# A minibinder interface on Pseudomonas homoserine kinase

A phenylalanine in a loop of Pseudomonas homoserine kinase marks the site examined here, lying just beyond a strand that pairs with a 63-residue minibinder. All structures and binding effects are computational predictions, and none comes from experiment.

Target sequence: MANLHLATREQVLERKTDRGLDWMLSEGRNFLSHLGETQRALLEKSLQEIEDFKPQIMALPRANLHADLFRDNVLFEGTHLTGLIDFYNACSGPMLYDLAIALNDWCSRENGQLDAVRARALLGAYAGLRPFTAAESKLWTTMLRIACVRFWLSRLIAAETFAGQDVLIHDPAEFERRLAERQEAHIALPFAL

Starting binder sequence: MFTRREFRQLIRIYRNAGRKLGLIFIFFDNDGGNYVIVHPDGTTETITREEYEEIKRKYQARR

Predicted starting complex, target first:
């Protein structure tokens, strides 16, 4: 992941993301009336956090992002990484956001809790190639929550759009559980190599 | 959805990265509904959706 961010950073994609912070604020606020009390409170809290920290998030170190680094989008031959697919969401943005997306998918247990061993291994490997800044460390848990909101919202919208249809959709509850867990989770970015 | 200019930029950027890192990248081409593979040597190839799904089945990480 880090090698890819560094290898492409000199040629910045001109494309703005369709699913960035502004999209999350707008669609999240529109979707509040569709939710029950507990879900609404969780989303409102997260949207306020996005609005409060938007300038600082946009000022984090940037690169070209895949912006969808789920395990399903990574190709392996055995244990050997061979490629990446599904660049539908590719954009320029904070490198920490790609890492948050990956960590939420690769390092979450079924109940939404982070697997601390896997999470520290992923973060350590990334830090070995690109050390984190103080600003990134300060915003790390915020970024984890933002990544949860992004995919929770897209799954909620899909679930409504395709309600009662024979269409395979991903369960919104997966990211709801992850977002809820990330309210209390404490995992720090490593400072040293 | 990428414009034609954005799609060309995407291919150019990741072709250079693919050579450097030895990685394959696969992109969806809006114009024909086909997929483009960028090989580690920098060559490109158009494949069908069926070929793309076969590659995914063979090489995706297990869950």

The starting binder surrounds that phenylalanine, target F87, with its N-terminal end, first helix and first strand. The strand pairs with target T82 and L84, and the C-terminal tail runs along target R71 to E77. All mutations are in the binder. Each variant is built on and compared with the working design, the best sequence up to that point.

## The paired strand and the C-terminal tail

The first variant is I24F/R63S. Binder I24 forms backbone hydrogen bonds with target T82 and L84, while R63 makes salt bridges to target D72 and D105 but lies against the like charge of target R71. With I24F/R63S, the binder is predicted to grip the target better, and both mutations are kept. F24 preserves the strand pairing and adds packing against target L75, T82 and G83, whereas S63 has no persistent contact. Better surface coverage or relief of charge repulsion could each be responsible.

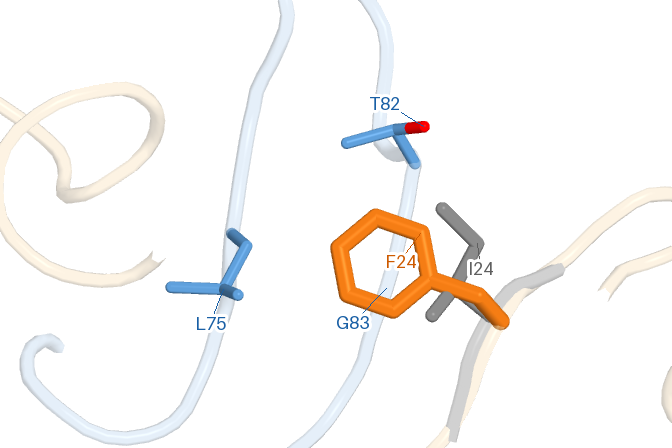
I24F beside target L75, T82 and G83, with the old side chain in gray, the new one in orange and target residues in blue. The close-ups each come from a single predicted structure, whose polar contacts are dashed; the text goes by what most predictions agree on, which may be fewer bonds.

L10F/F25S alters binder L10, which rests on target L13, and F25, which lies against target L4, L84 and F87. Predicted binding goes down sharply, and the variant is dropped. No reliable bound arrangement emerges, so new contacts cannot be assigned. Serine may leave a hydrophobic gap, or the larger residue 10 may crowd the helix face.

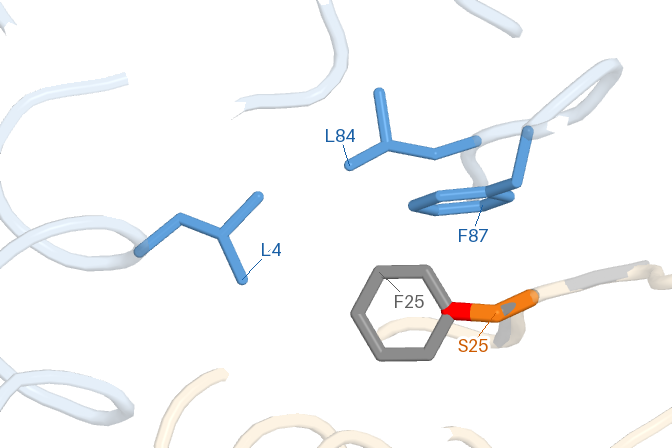
F25S with target L4, L84 and F87.

Q60P replaces a tail glutamine that hydrogen bonds to the backbone of target D72 and touches target L75. The computed effect is a probable improvement, and P60 joins the working design. The backbone hydrogen bond to target F76 passes from binder Y59 to P60, while binder A61 moves against target D72 and binder R62 against target F76. Proline restricts backbone rotation and may favor this shifted arrangement.

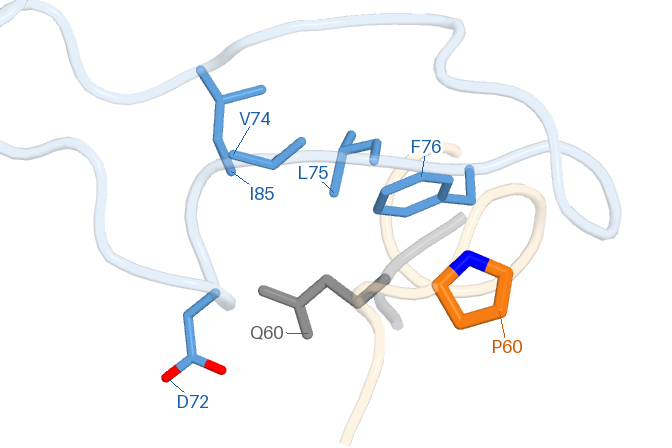
Q60P among target D72, V74, L75, F76 and I85.

In M1G/E6Q/A61S, binder M1 only grazes target R15 and D18, E6 lies against target R15, and A61 against target D72. Relative to the working design, predicted affinity is neither raised nor lowered, and the mutations are not retained. Q6 adds a hydrogen bond to the backbone of target E14, S61 stays on target D72, and G1 remains marginal. The interface may simply change too little to matter.

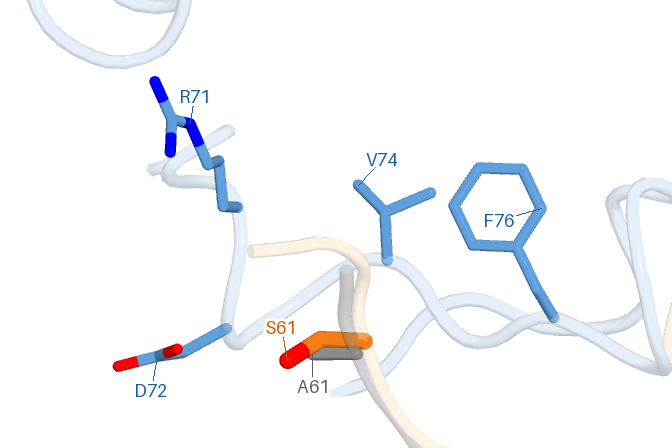
A61S near target R71, D72, V74 and F76.

## The N-terminal end and the two helices

F2W enlarges a binder ring that contacts target R15, F87, Y88 and A90. Assuming the binder acquires it, the complex is expected to be about as stable as before, so F2 stays. W2 keeps target R15 and A90 and hydrogen bonds to the backbone of target Y88, but gives up packing on target F87 and Y88. Gain and loss plausibly cancel.

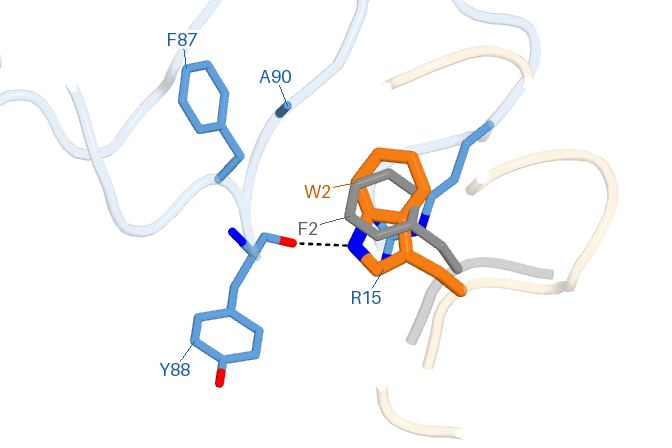
F2W with target R15, F87, Y88 and A90.

Y52R/Y59L removes two binder tyrosines. Y52 packs against target I85 and hydrogen bonds to target D86, and Y59 covers target F76, E77 and T82. With these mutations the modelled grip is worse, and both tyrosines are retained. R52 forms a salt bridge with target D86 but leaves I85, and L59 no longer reaches target T82. Binder Y35 gains a hydrogen bond to target Y88. The new polar contacts apparently do not repay the lost ring packing, although the cost cannot be assigned to either position.

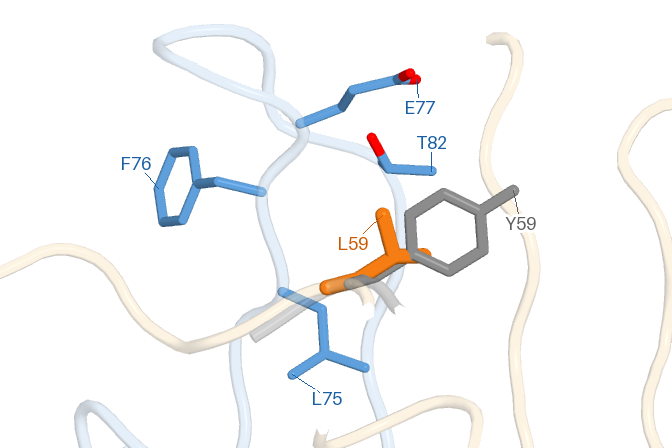
Y59L beside target L75, F76, E77 and T82.

E6W/Y52W/I55Y places large aromatics at binder E6, which touches target R15, at Y52, which meets target I85 and D86, and at I55, which has no lasting target contact. Predicted binding falls steeply, and the variant is discarded. The model finds no dependable placement for the binder. The added bulk may disturb the interface or the binder's own fold.

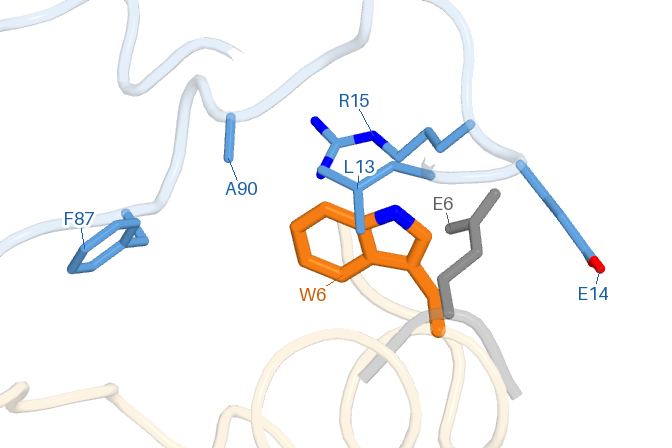
E6W near target L13, E14, R15, F87 and A90.

E6Q alone removes the charge from the binder glutamate lying against target R15. The prediction is a probable wash, and E6 remains. Q6 still contacts target R15 and hydrogen bonds to the backbone of target E14, which may offset any lost attraction to the arginine.

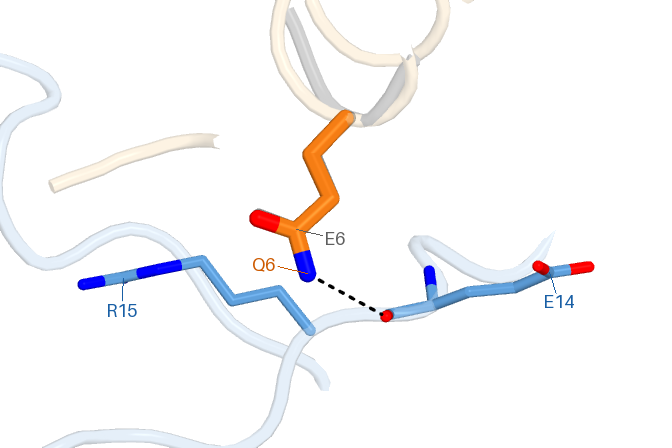
E6Q with target E14 and R15.

## The tail beside target R71 and D72

Consider A61S/R62A, in which binder A61 starts against target D72 and R62 against target F76. Predicted affinity is raised, and both mutations enter the working design. S61 remains on target D72, A62 contacts target R71, F76 and W106, and binder S63 gains a hydrogen bond to target D72. A small, uncharged residue 62 may let the tail settle closer to target R71. A61S appeared earlier in a neutral variant, but neither mutation is tested alone.

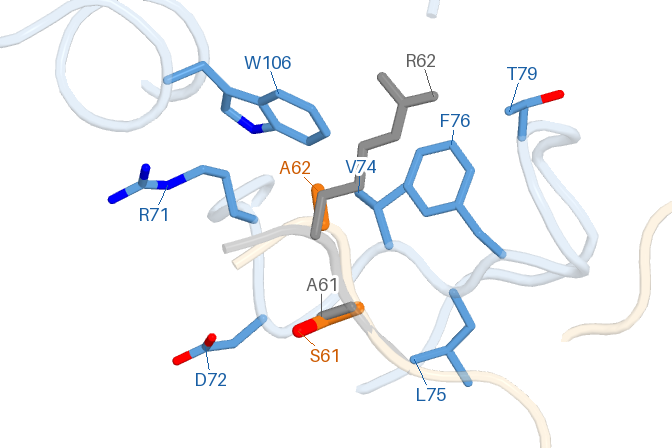
A61S/R62A with target R71, D72, V74, L75, F76, T79 and W106.

## The first helix and the surface around target F87

E6Q is applied to the updated working design, where binder E6 still lies on target R15. The complex is expected to be about as stable as before, and the mutation is left out. The hydrogen bond to the backbone of target E14 recurs, while binder L10 loses contact with target L13. Glutamate and glutamine again appear interchangeable.

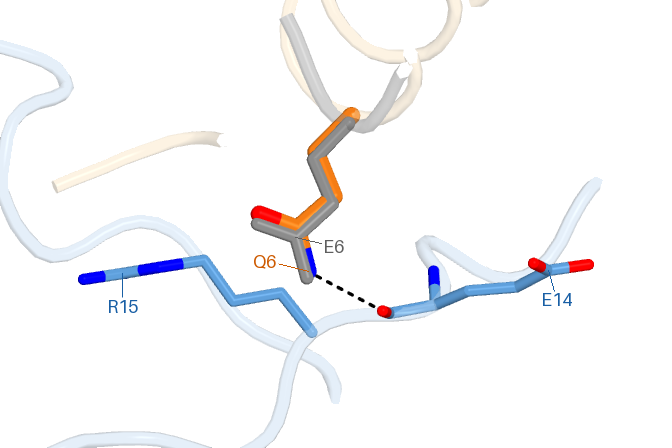
E6Q next to target E14 and R15.

N16P/F27M/G32A changes binder N16, which brushes target Q11, F27, which packs against target F87, and G32, which makes no consistent target contact. The binder is predicted to grip better, and all three mutations are carried forward. M27 stays on target F87, and neither P16 nor A32 engages the target. Elsewhere, binder L10 gains contact with target F87, and the backbone of binder M1 hydrogen bonds to target D18. Flexible methionine may let its neighbors repack, or the other mutations may adjust the binder's shape; the contacts do not settle which.

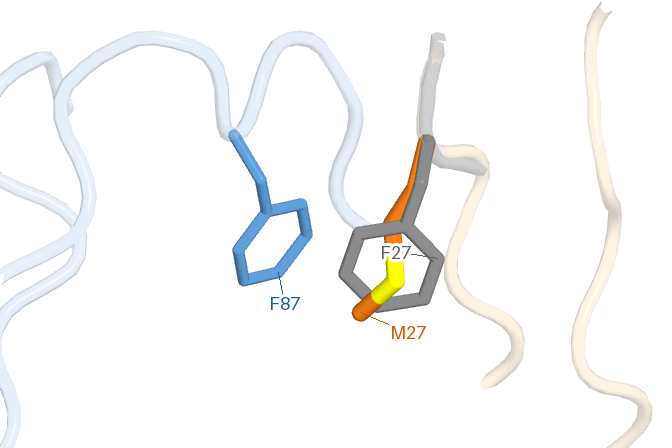
F27M against target F87.

Y14S/G22E affects binder Y14, which spans target L4, T8 and F87, and G22, which only skims target T82. Computed binding goes down by a large margin, and the variant is rejected. S14 has no stable target contact, and E22 is as marginal as the glycine. Loss of the ring's packing is a likely cause, but replacing a loop glycine could also strain the backbone.

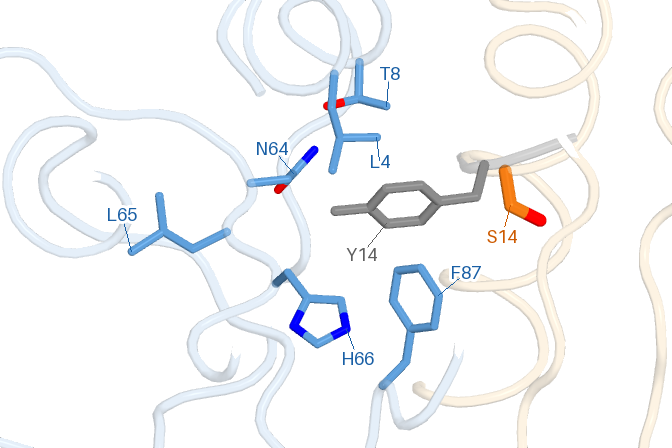
Y14S with target L4, T8, N64, L65, H66 and F87.

## The rim and outer surface

M1G/E6Q/T46R changes binder M1, now hydrogen bonded through its backbone to target D18, E6, which lies against target R15, and T46, which has no regular target contact. The modelled result is a probable wash, and the working design stands. G1 only grazes target R15 and D18, Q6 again bonds to the backbone of target E14, and R46 stays unengaged. Binder L10 loses target L13. These small exchanges seem to balance.

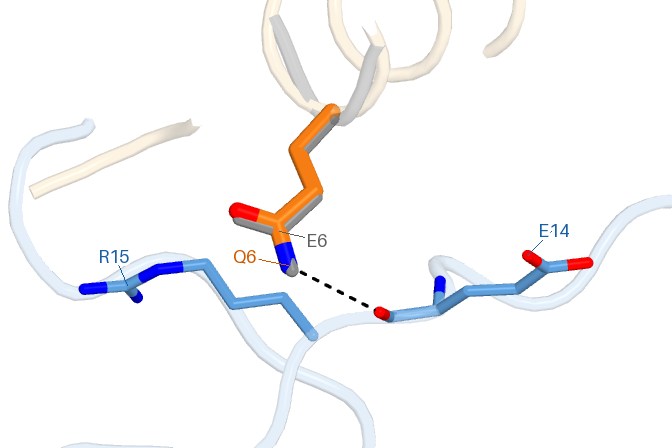
E6Q alongside target E14 and R15.

Consider E50A, at a position in the binder's second helix with no sustained target contact. Predicted affinity is essentially unchanged, and E50 is kept. A50 also stays clear of the target, which probably explains the indifference.

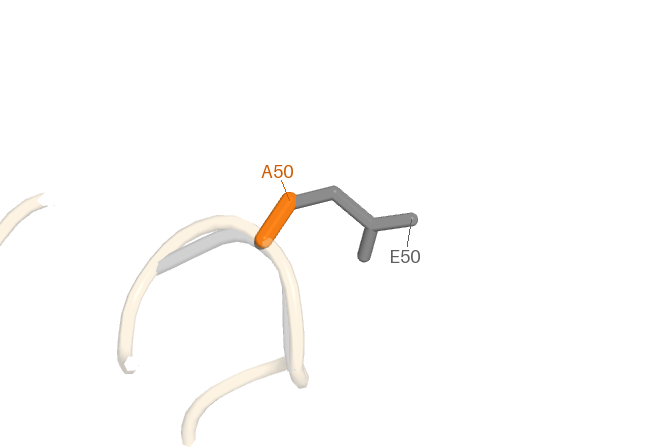
E50A, with no target residue close enough to be drawn.

G22A/L23F alters the binder loop before the paired strand, where G22 skims target T82 and L23 packs against target L81 and T82. With both mutations the complex is expected to be less stable, and neither is adopted. A22 and F23 meet the same target residues as before, so the contacts do not explain the decline. The loop may need glycine's backbone freedom, or may accommodate the ring poorly.

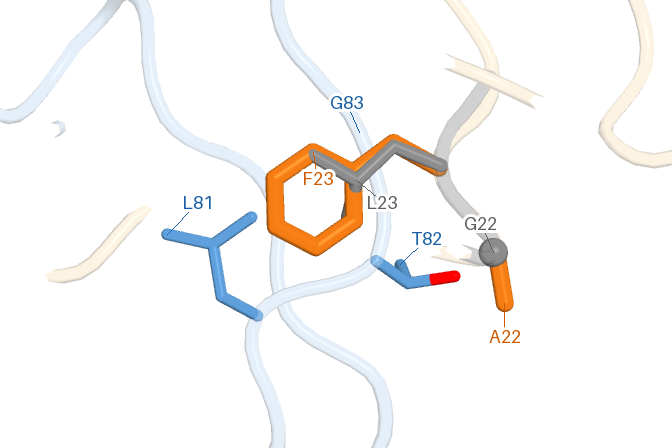
G22A/L23F beside target L81, T82 and G83.

## The resulting complex

The best design overall is the working design established by N16P/F27M/G32A. It carries N16P/I24F/F27M/G32A/Q60P/A61S/R62A/R63S and is predicted to bind far better than the starting binder, with a confidently modelled interface.

Final binder sequence: MFTRREFRQLIRIYRPAGRKLGLFFIMFDNDAGNYVIVHPDGTTETITREEYEEIKRKYPSAS

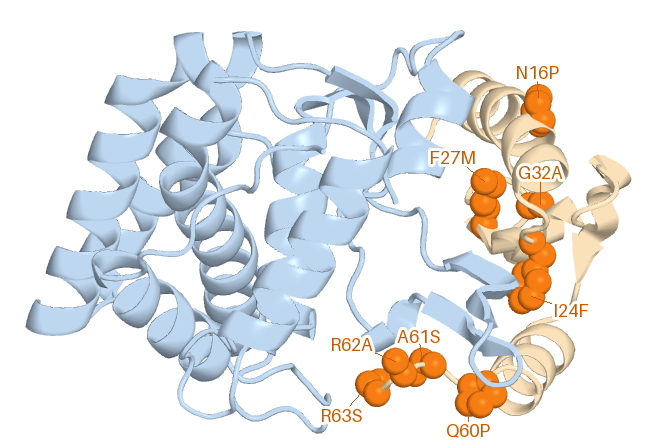
The final complex, with the target in pale blue, the binder in pale orange and side chains that differ from the start as orange spheres.

## What the target asks of a binder

The predictions favor a hydrophobic center over target L4, L84 and F87, supplied by aromatic binder Y14 and F25 with L10 and M27 alongside. Binder residues 24 and 26 pair their backbones with target T82 and L84, and F24 extends the packing to target L75. The favored design also keeps binder Y52 on target I85 and D86, and Y59 on target F76, E77 and T82. Its tail has proline at 60, followed by small, uncharged residues that fit against target R71, D72, F76 and W106.

Binder position 2 tolerates phenylalanine or tryptophan, position 6 glutamate or glutamine, and position 50 glutamate or alanine. Changes to avoid are serine at 14 or 25, removal of the tyrosines at 52 and 59, combined aromatic bulk at 6, 52 and 55, and replacement of G22. These cautions all come from variants with several mutations, so individual contributions remain inferred. A new hydrogen bond or salt bridge does not guarantee a predicted gain, particularly when packing is lost in exchange.